User: The target is a MaoC-like domain-containing protein from Fictibacillus.

Target sequence: MLADSIKAGDVLKPFHIEVTEQMVRKYGEVSGDFNPIHFEDRAAKEKGFPAKIIHGMLSMAITSNIVEPYLQKGYWVKSYEMKFKAPVFVGETVTIEGTISALEKESVTIDIRVSSPTYPQVAKSEILLHVYK

Starting nanobody, numbered sequentially along its chain: QVQLQESGGGLVQPGGSLRLSCAASGFTLSTAIVGWVRQAPGEGREWVSAIFLGGGMFYYADSVKGRFTIARDNVKNTLYLLMDSLKSDDTAVYYCARLDVRLRRPTEIPIYWGQGTQVTVSS

Here is the predicted structure of the unmutated complex.
Amino acid sequence: MLADSIKAGDVLKPFHIEVTEQMVRKYGEVSGDFNPIHFEDRAAKEKGFPAKIIHGMLSMAITSNIVEPYLQKGYWVKSYEMKFKAPVFVGETVTIEGTISALEKESVTIDIRVSSPTYPQVAKSEILLHVYK
Amino acid sequence: QVQLQESGGGLVQPGGSLRLSCAASGFTLSTAIVGWVRQAPGEGREWVSAIFLGGGMFYYADSVKGRFTIARDNVKNTLYLLMDSLKSDDTAVYYCARLDVRLRRPTEIPIYWGQGTQVTVSS
């Protein structure tokens, strides 16, 4: 039950994932996105990045996994906004942290922060979950 | 078996509108990351838009923000792309796609493709 185990201010269990060169290569293969800024440091540097960066879509897909336990309990994502403030470099381990910022009988608001060893705030998000009806 | 079937492509003048449809079978759209990927002649593929899992969470490429809207009908298990203010740069084959990324198997990134539907924007 939502009210039994979750309170406003609760910190969700953070998770970490290394976004390896193998993952980025596999993502490029399956998506067809071979933009060289994701595969070659030189190409990334020509675009103003210090090294090759991961795909934005891949970053969003990884981050969305933090809500998976709630979706399994019948919640829906009512609203979602994510603002990327910095890139993630290929090979970095990202940390995804969530805090319950609001809790209602039929909804949960989660504030999400994504960090890397290079940037304390790679992305910030607010996700509003509602009970499915 | 996962299947995705696109429809709604065609020839349109600049400034025009189109609605693409993708009928999904073999899975429920609300359990996956689903969206639209386009490929112009001689170019790589580019995610245009996606809707994540239970809905309400969206991705849009910068080139289409404010012009394209992704939508999902869970009853019909159908994904849509509403394209407004079309430009010649939007000319491409548009694919409906499902992307799976699992934290437990991060190097297994399954993607399922439809057959594609051609959109041509010309004056």

Advisor: All structures and effects on binding described here are computed predictions, not laboratory measurements.

User: Val101→Leu in the binder's CDR3: keep or toss?

Advisor: Keep; predicted binding improves, making this the current lead. Valine rests against target Ala61, while leucine reaches Ile62 and retains the backbone hydrogen bond to Asn65. The longer side chain may fit this hydrophobic helix face better.

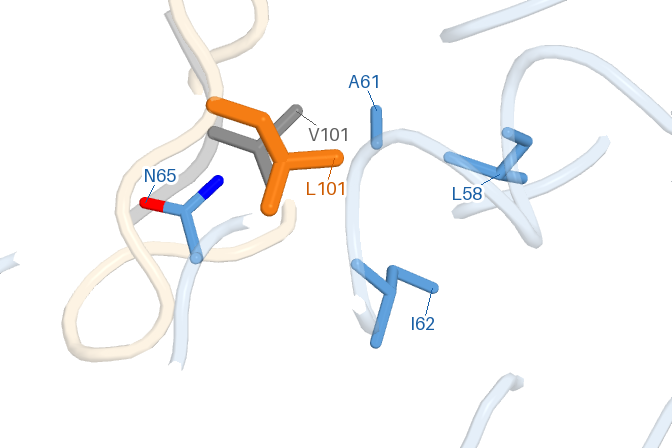
Val101→Leu, with the old side chain gray, the new one orange, and target Ala61, Ile62 and Asn65 blue. In every panel, a dashed line is a polar contact in that particular model; the text goes by what most predictions agree on, which may be fewer bonds.

User: How does Pro106→Leu in CDR3 compare with the current lead?

Advisor: It probably underperforms. Proline sits against target Met23, and the variant has no reliable modelled placement. Proline's rigid ring may help shape the loop.

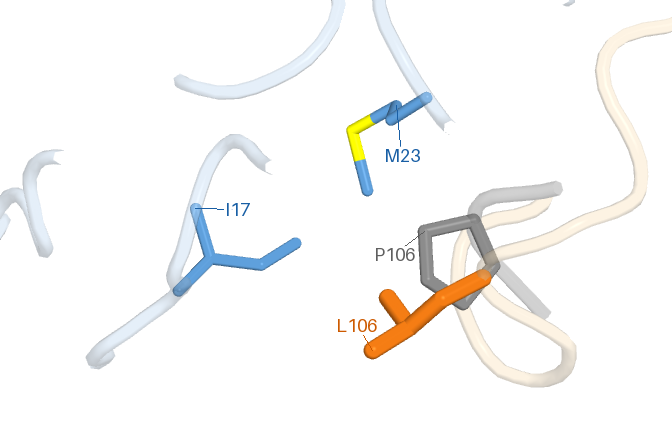
Pro106→Leu beside target Ile17 and Met23.

User: Is Leu101→Val with Arg104→Thr, both in CDR3, predicted to bind more strongly?

Advisor: No, it is predicted to bind more weakly, and its position is uncertain. Binder Arg104 has no stable target partner, so undoing the helpful leucine at target Ile62 is the likelier cause.

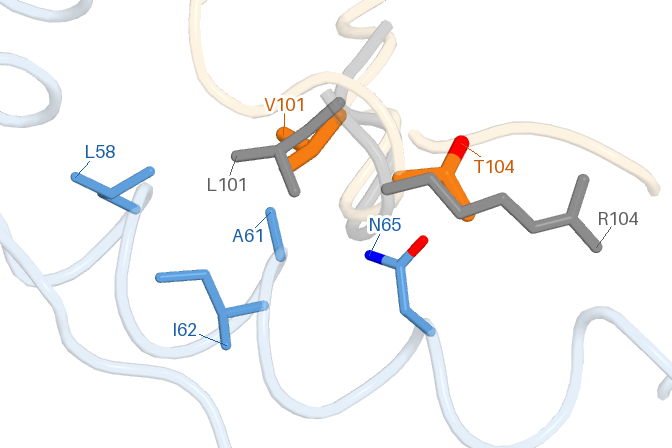
Leu101→Val and Arg104→Thr, with target Ala61, Ile62 and Asn65.

User: Tyr59→Met in CDR2 with Ile111→Phe in CDR3: keep or toss?

Advisor: Toss; predicted binding worsens sharply. Tyrosine covers target Met57 and Met60, and isoleucine meets Val30 and Ser31. With no dependable model of the new contacts, either replacement could be responsible.

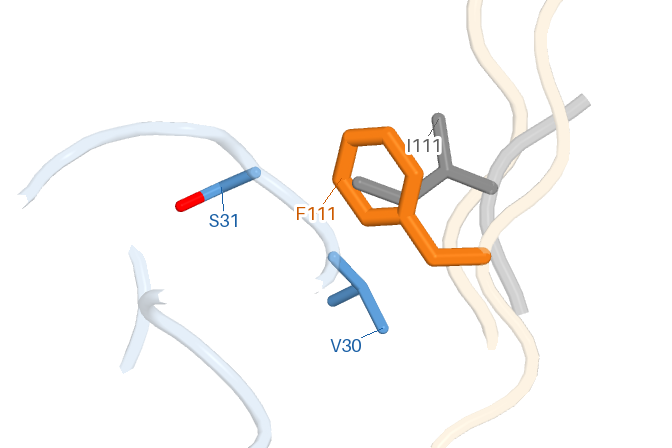
Ile111→Phe beside target Val30 and Ser31.

User: Evaluate Phe52→Leu and Leu53→Gly in CDR2, together with Leu101→Val.

Advisor: This variant probably falls far below the current lead and has no clear docking position. It gives up an aromatic ring on target Met57 and Met60, a leucine grazing Ser64 and Val67, and another against Ile62. All three side chains shrink, which may leave too little hydrophobic contact.

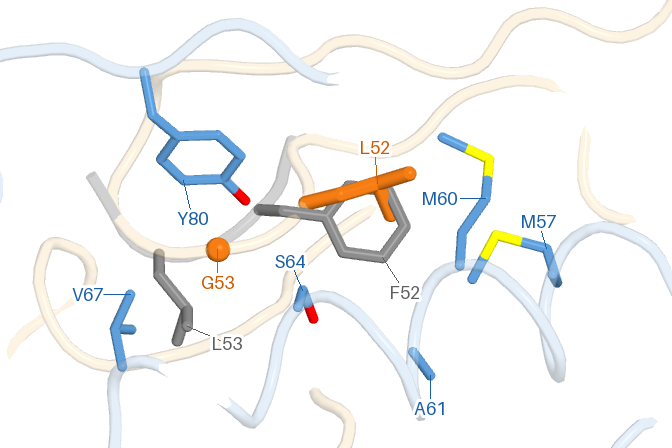
Phe52→Leu and Leu53→Gly overlaid on the earlier pose, with target Met57, Met60, Ser64 and Val67.

User: Is Phe52→Leu alone predicted to strengthen binding?

Advisor: No, predicted binding is much weaker, and the binder cannot be placed reliably. In this background, the ring's broad contact with target Met57 and Met60 seems important; methionines often pack well against aromatic faces.

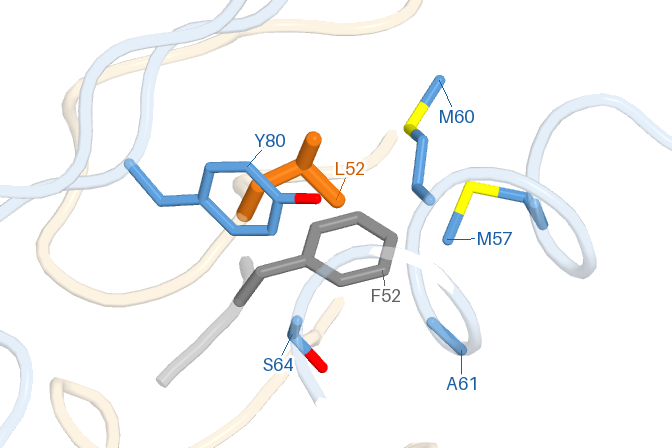
Phe52→Leu beside target Met57 and Met60.

User: Ile33→Thr in CDR1, with Leu99→Phe and Thr107→Ile in CDR3: keep or toss?

Advisor: Toss; expected binding drops steeply. The original residues meet target Ala61, Tyr27 and Gln22, respectively, and their successors' contacts are uncertain. Added polarity by the alanine, crowding at the tyrosine or lost polarity by the glutamine could each contribute.

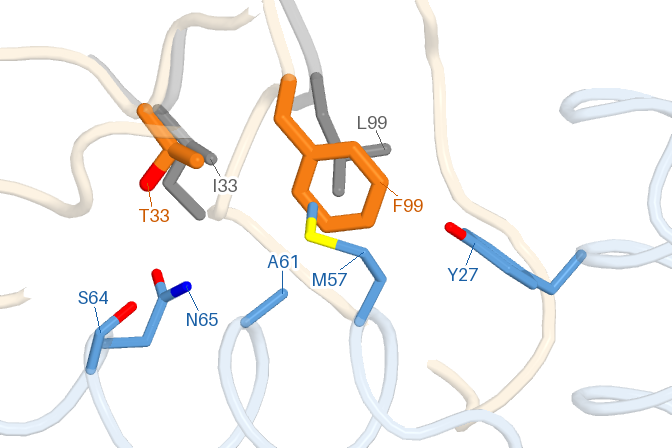
Leu99→Phe and Ile33→Thr overlaid on the earlier pose, with target Tyr27 and Ala61.

User: Evaluate Phe52→Trp against the current lead.

Advisor: It probably underperforms by a wide margin, with no convincing bound arrangement. Tryptophan may be too bulky for phenylalanine's place on target Met57 and Met60, so aromatic character alone seems insufficient.

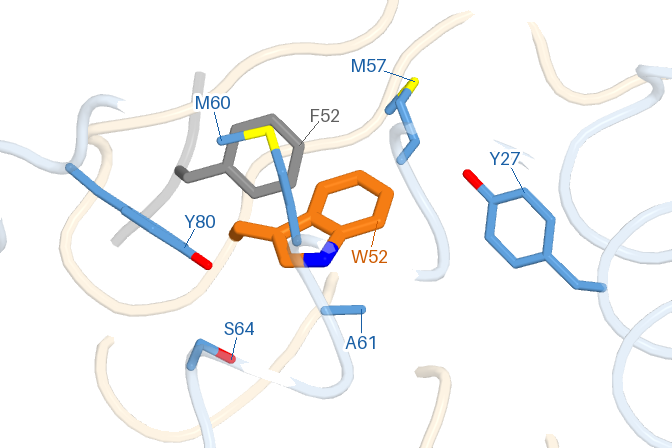
Phe52→Trp among target Tyr27, Met57, Met60 and Tyr80.

User: Is Phe52→Leu with Pro110→Glu in CDR3 predicted to bind more strongly?

Advisor: Yes, predicted binding is stronger, and both replacements enter the current lead. Binder Leu52 meets target Met60 and Ser64 instead of Met57 and Met60, while binder Leu53 gains contact with target Asn65. Proline has no lasting target contact, but glutamate brushes target Lys26.

Since Phe52→Leu alone fares poorly, Pro110→Glu makes the difference in this pairing, perhaps through charge attraction or a freer backbone.

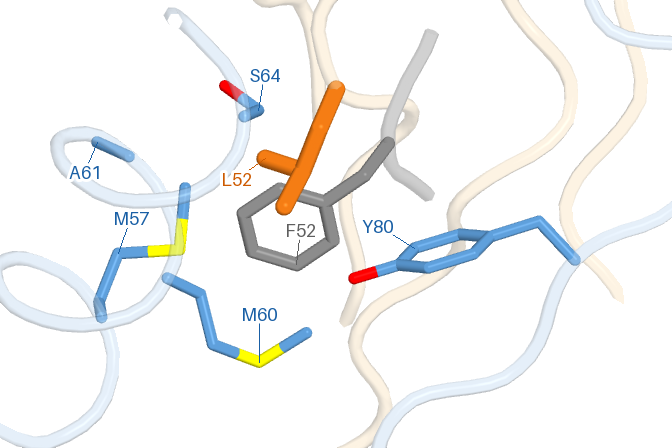
Phe52→Leu beside target Met57, Met60 and Ser64.

User: Leu52→Val and Gly56→Val in CDR2, with Leu103→His in CDR3: keep or toss?

Advisor: Toss; modelled binding is far worse, with no trustworthy placement. Binder Leu52 lies on target Met60 and Ser64, the glycine skims Val77 and Tyr80, and binder Leu103 contacts target Phe15, Ile62 and Asn65. Polar histidine may suit that largely hydrophobic patch poorly, though either valine could also hurt.

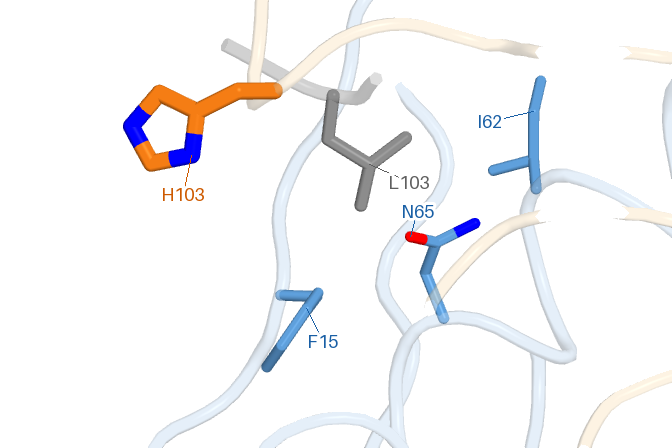
Leu103→His overlaid on the earlier pose, with target Phe15, Ile62 and Asn65.

User: Evaluate Gly56→Glu, Tyr59→Lys and Leu101→Phe together.

Advisor: They probably leave the binder far behind the current lead. Glutamate loses glycine's light contacts, and lysine only grazes target Met60, where tyrosine covers both Met57 and Met60. Phenylalanine extends beyond target Ile62 to Met23, Leu58, Ala61 and Asn65, while binder Leu52 and Leu53 shift from target Ser64 and Asn65 toward Tyr80 and Val77. Broader contact at one position apparently cannot offset the other changes.

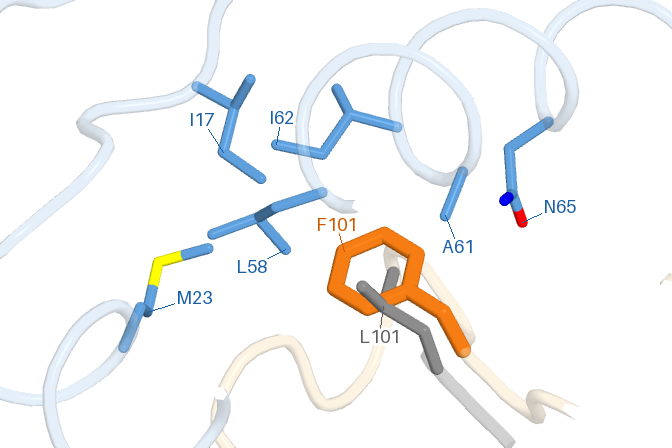
Leu101→Phe among target Met23, Leu58, Ala61, Ile62 and Asn65.

User: Is Leu53→Ser in CDR2 with Ile109→Val in CDR3 predicted to bind more strongly?

Advisor: No, it is expected to bind far more weakly, and its contacts are unresolved. Leucine lies against target Ser64 and Asn65, and isoleucine against Lys26 and Tyr27. Shorter side chains may leave gaps at either site.

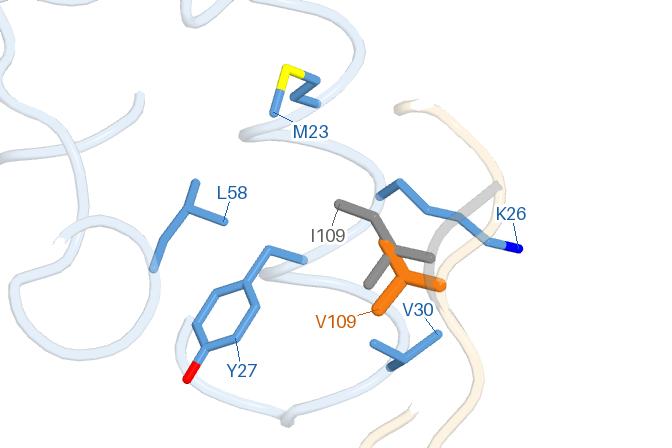
Ile109→Val beside target Lys26, Tyr27 and Val30.

User: Gly56→Glu alone: keep or toss?

Advisor: Toss; predicted binding worsens greatly. Glycine skims target Val77 and Tyr80, whereas glutamate brushes Lys78 and Ser79. Binder Leu53 loses target Asn65, although binder Leu101 gains target Ala61. This part of CDR2 may need glycine's small size or backbone flexibility.

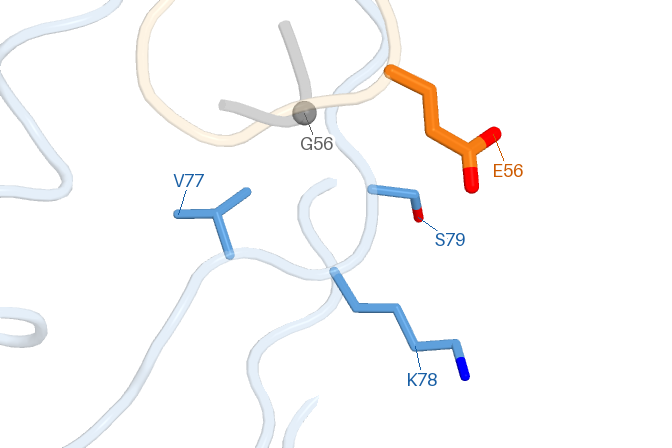
Gly56→Glu beside target Val77, Lys78 and Ser79.

User: How do Gly56→Ala, Leu103→Val and Ile111→Thr together compare with the current lead?

Advisor: The variant probably does much worse and lacks a reliable bound position. It adds a methyl group near target Val77, shortens the leucine on Phe15, Ile62 and Asn65, and introduces polarity by Val30 and Ser31. These effects cannot be separated.

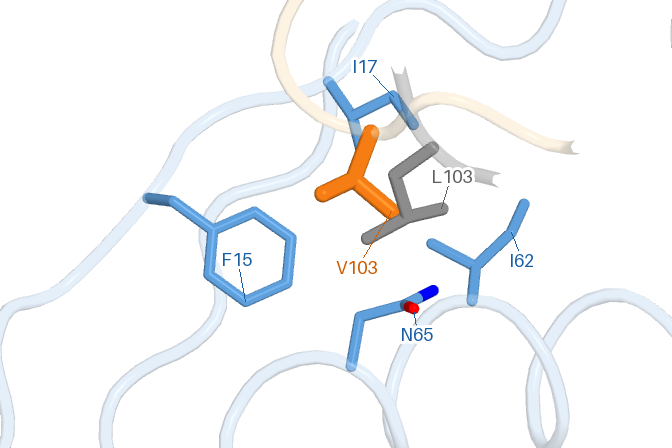
Leu103→Val beside target Phe15, Ile17, Ile62 and Asn65.

User: Is Val34→Thr in CDR1, with Arg104→Thr and Arg105→Ser in CDR3, predicted to bind more strongly?

Advisor: Yes, computed binding improves, and this becomes the current lead. None of these positions holds a stable target contact before or after. Binder Leu52, Pro106 and Thr107 even lose their contacts with target Ser64, Met23 and Gln22, respectively, so the contacts do not explain the gain.

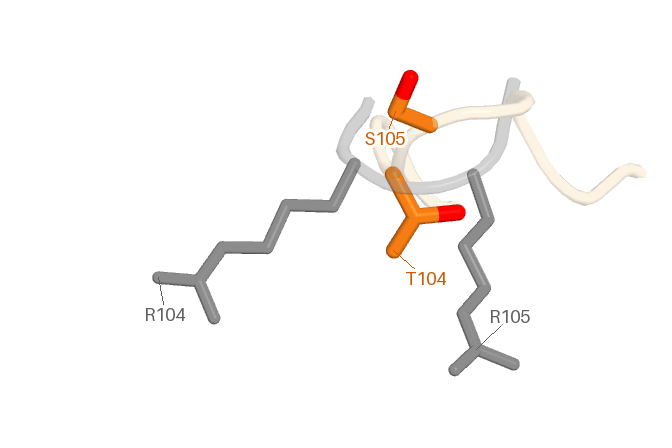
Arg104→Thr and Arg105→Ser, with no target residue near enough to show.

User: Gly54→Asn and Tyr59→Leu in CDR2, with Ile109→Leu in CDR3: keep or toss?

Advisor: Toss; predicted binding is much poorer, and the docking is uncertain. Glycine lightly touches target Leu71 and Val77, tyrosine covers Met57 and Met60, and isoleucine meets Lys26 and Tyr27. Crowding, loss of the ring or altered branching might each matter.

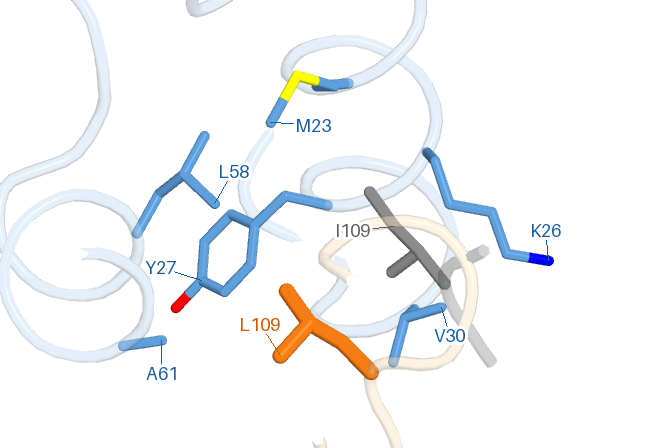
Ile109→Leu beside target Lys26, Tyr27 and Val30.

User: Which design is best overall, and what does this target want from a binder?

Advisor: The best carries Val34→Thr, Phe52→Leu, Val101→Leu, Arg104→Thr, Arg105→Ser and Pro110→Glu. It is predicted to bind far better than the starting nanobody, with moderate confidence in its interface.

Its sequence is: QVQLQESGGGLVQPGGSLRLSCAASGFTLSTAITGWVRQAPGEGREWVSAILLGGGMFYYADSVKGRFTIARDNVKNTLYLLMDSLKSDDTAVYYCARLDLRLTSPTEIEIYWGQGTQVTVSS

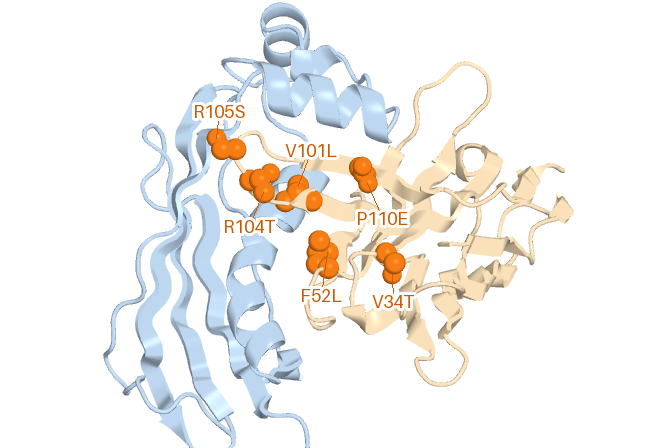
The whole final complex, with the target pale blue, the binder pale orange and side chains that differ from the start as orange spheres.

The predictions favor medium-sized hydrophobic side chains in CDR3: Leu101 on target Ile62, Leu103 on target Phe15, Ile17 and Asn65, and Ile109 and Ile111 along the target helix from Lys26 to Ser31.

In CDR2, they favor Leu52 and aromatic Tyr59 over target Met57 and Met60, with Leu52 accompanied by CDR3's Glu110. Binder Leu53 lies along the target helix from Ser64 to Leu71. The framework adds hydrogen bonds, untested by any replacement, from Trp47 to target Tyr27 and from the Arg45 backbone to target Gly32. Small polar residues at binder positions 34, 104 and 105 are favored as a group.

On the binder, the predictions argue against tryptophan at 52, leucine there without Glu110, glutamate in place of Gly56 and leucine in place of Pro106. They also discourage replacing Tyr59 or shrinking Leu53, Leu103, Ile109 and Ile111, although that evidence comes only from combined replacements.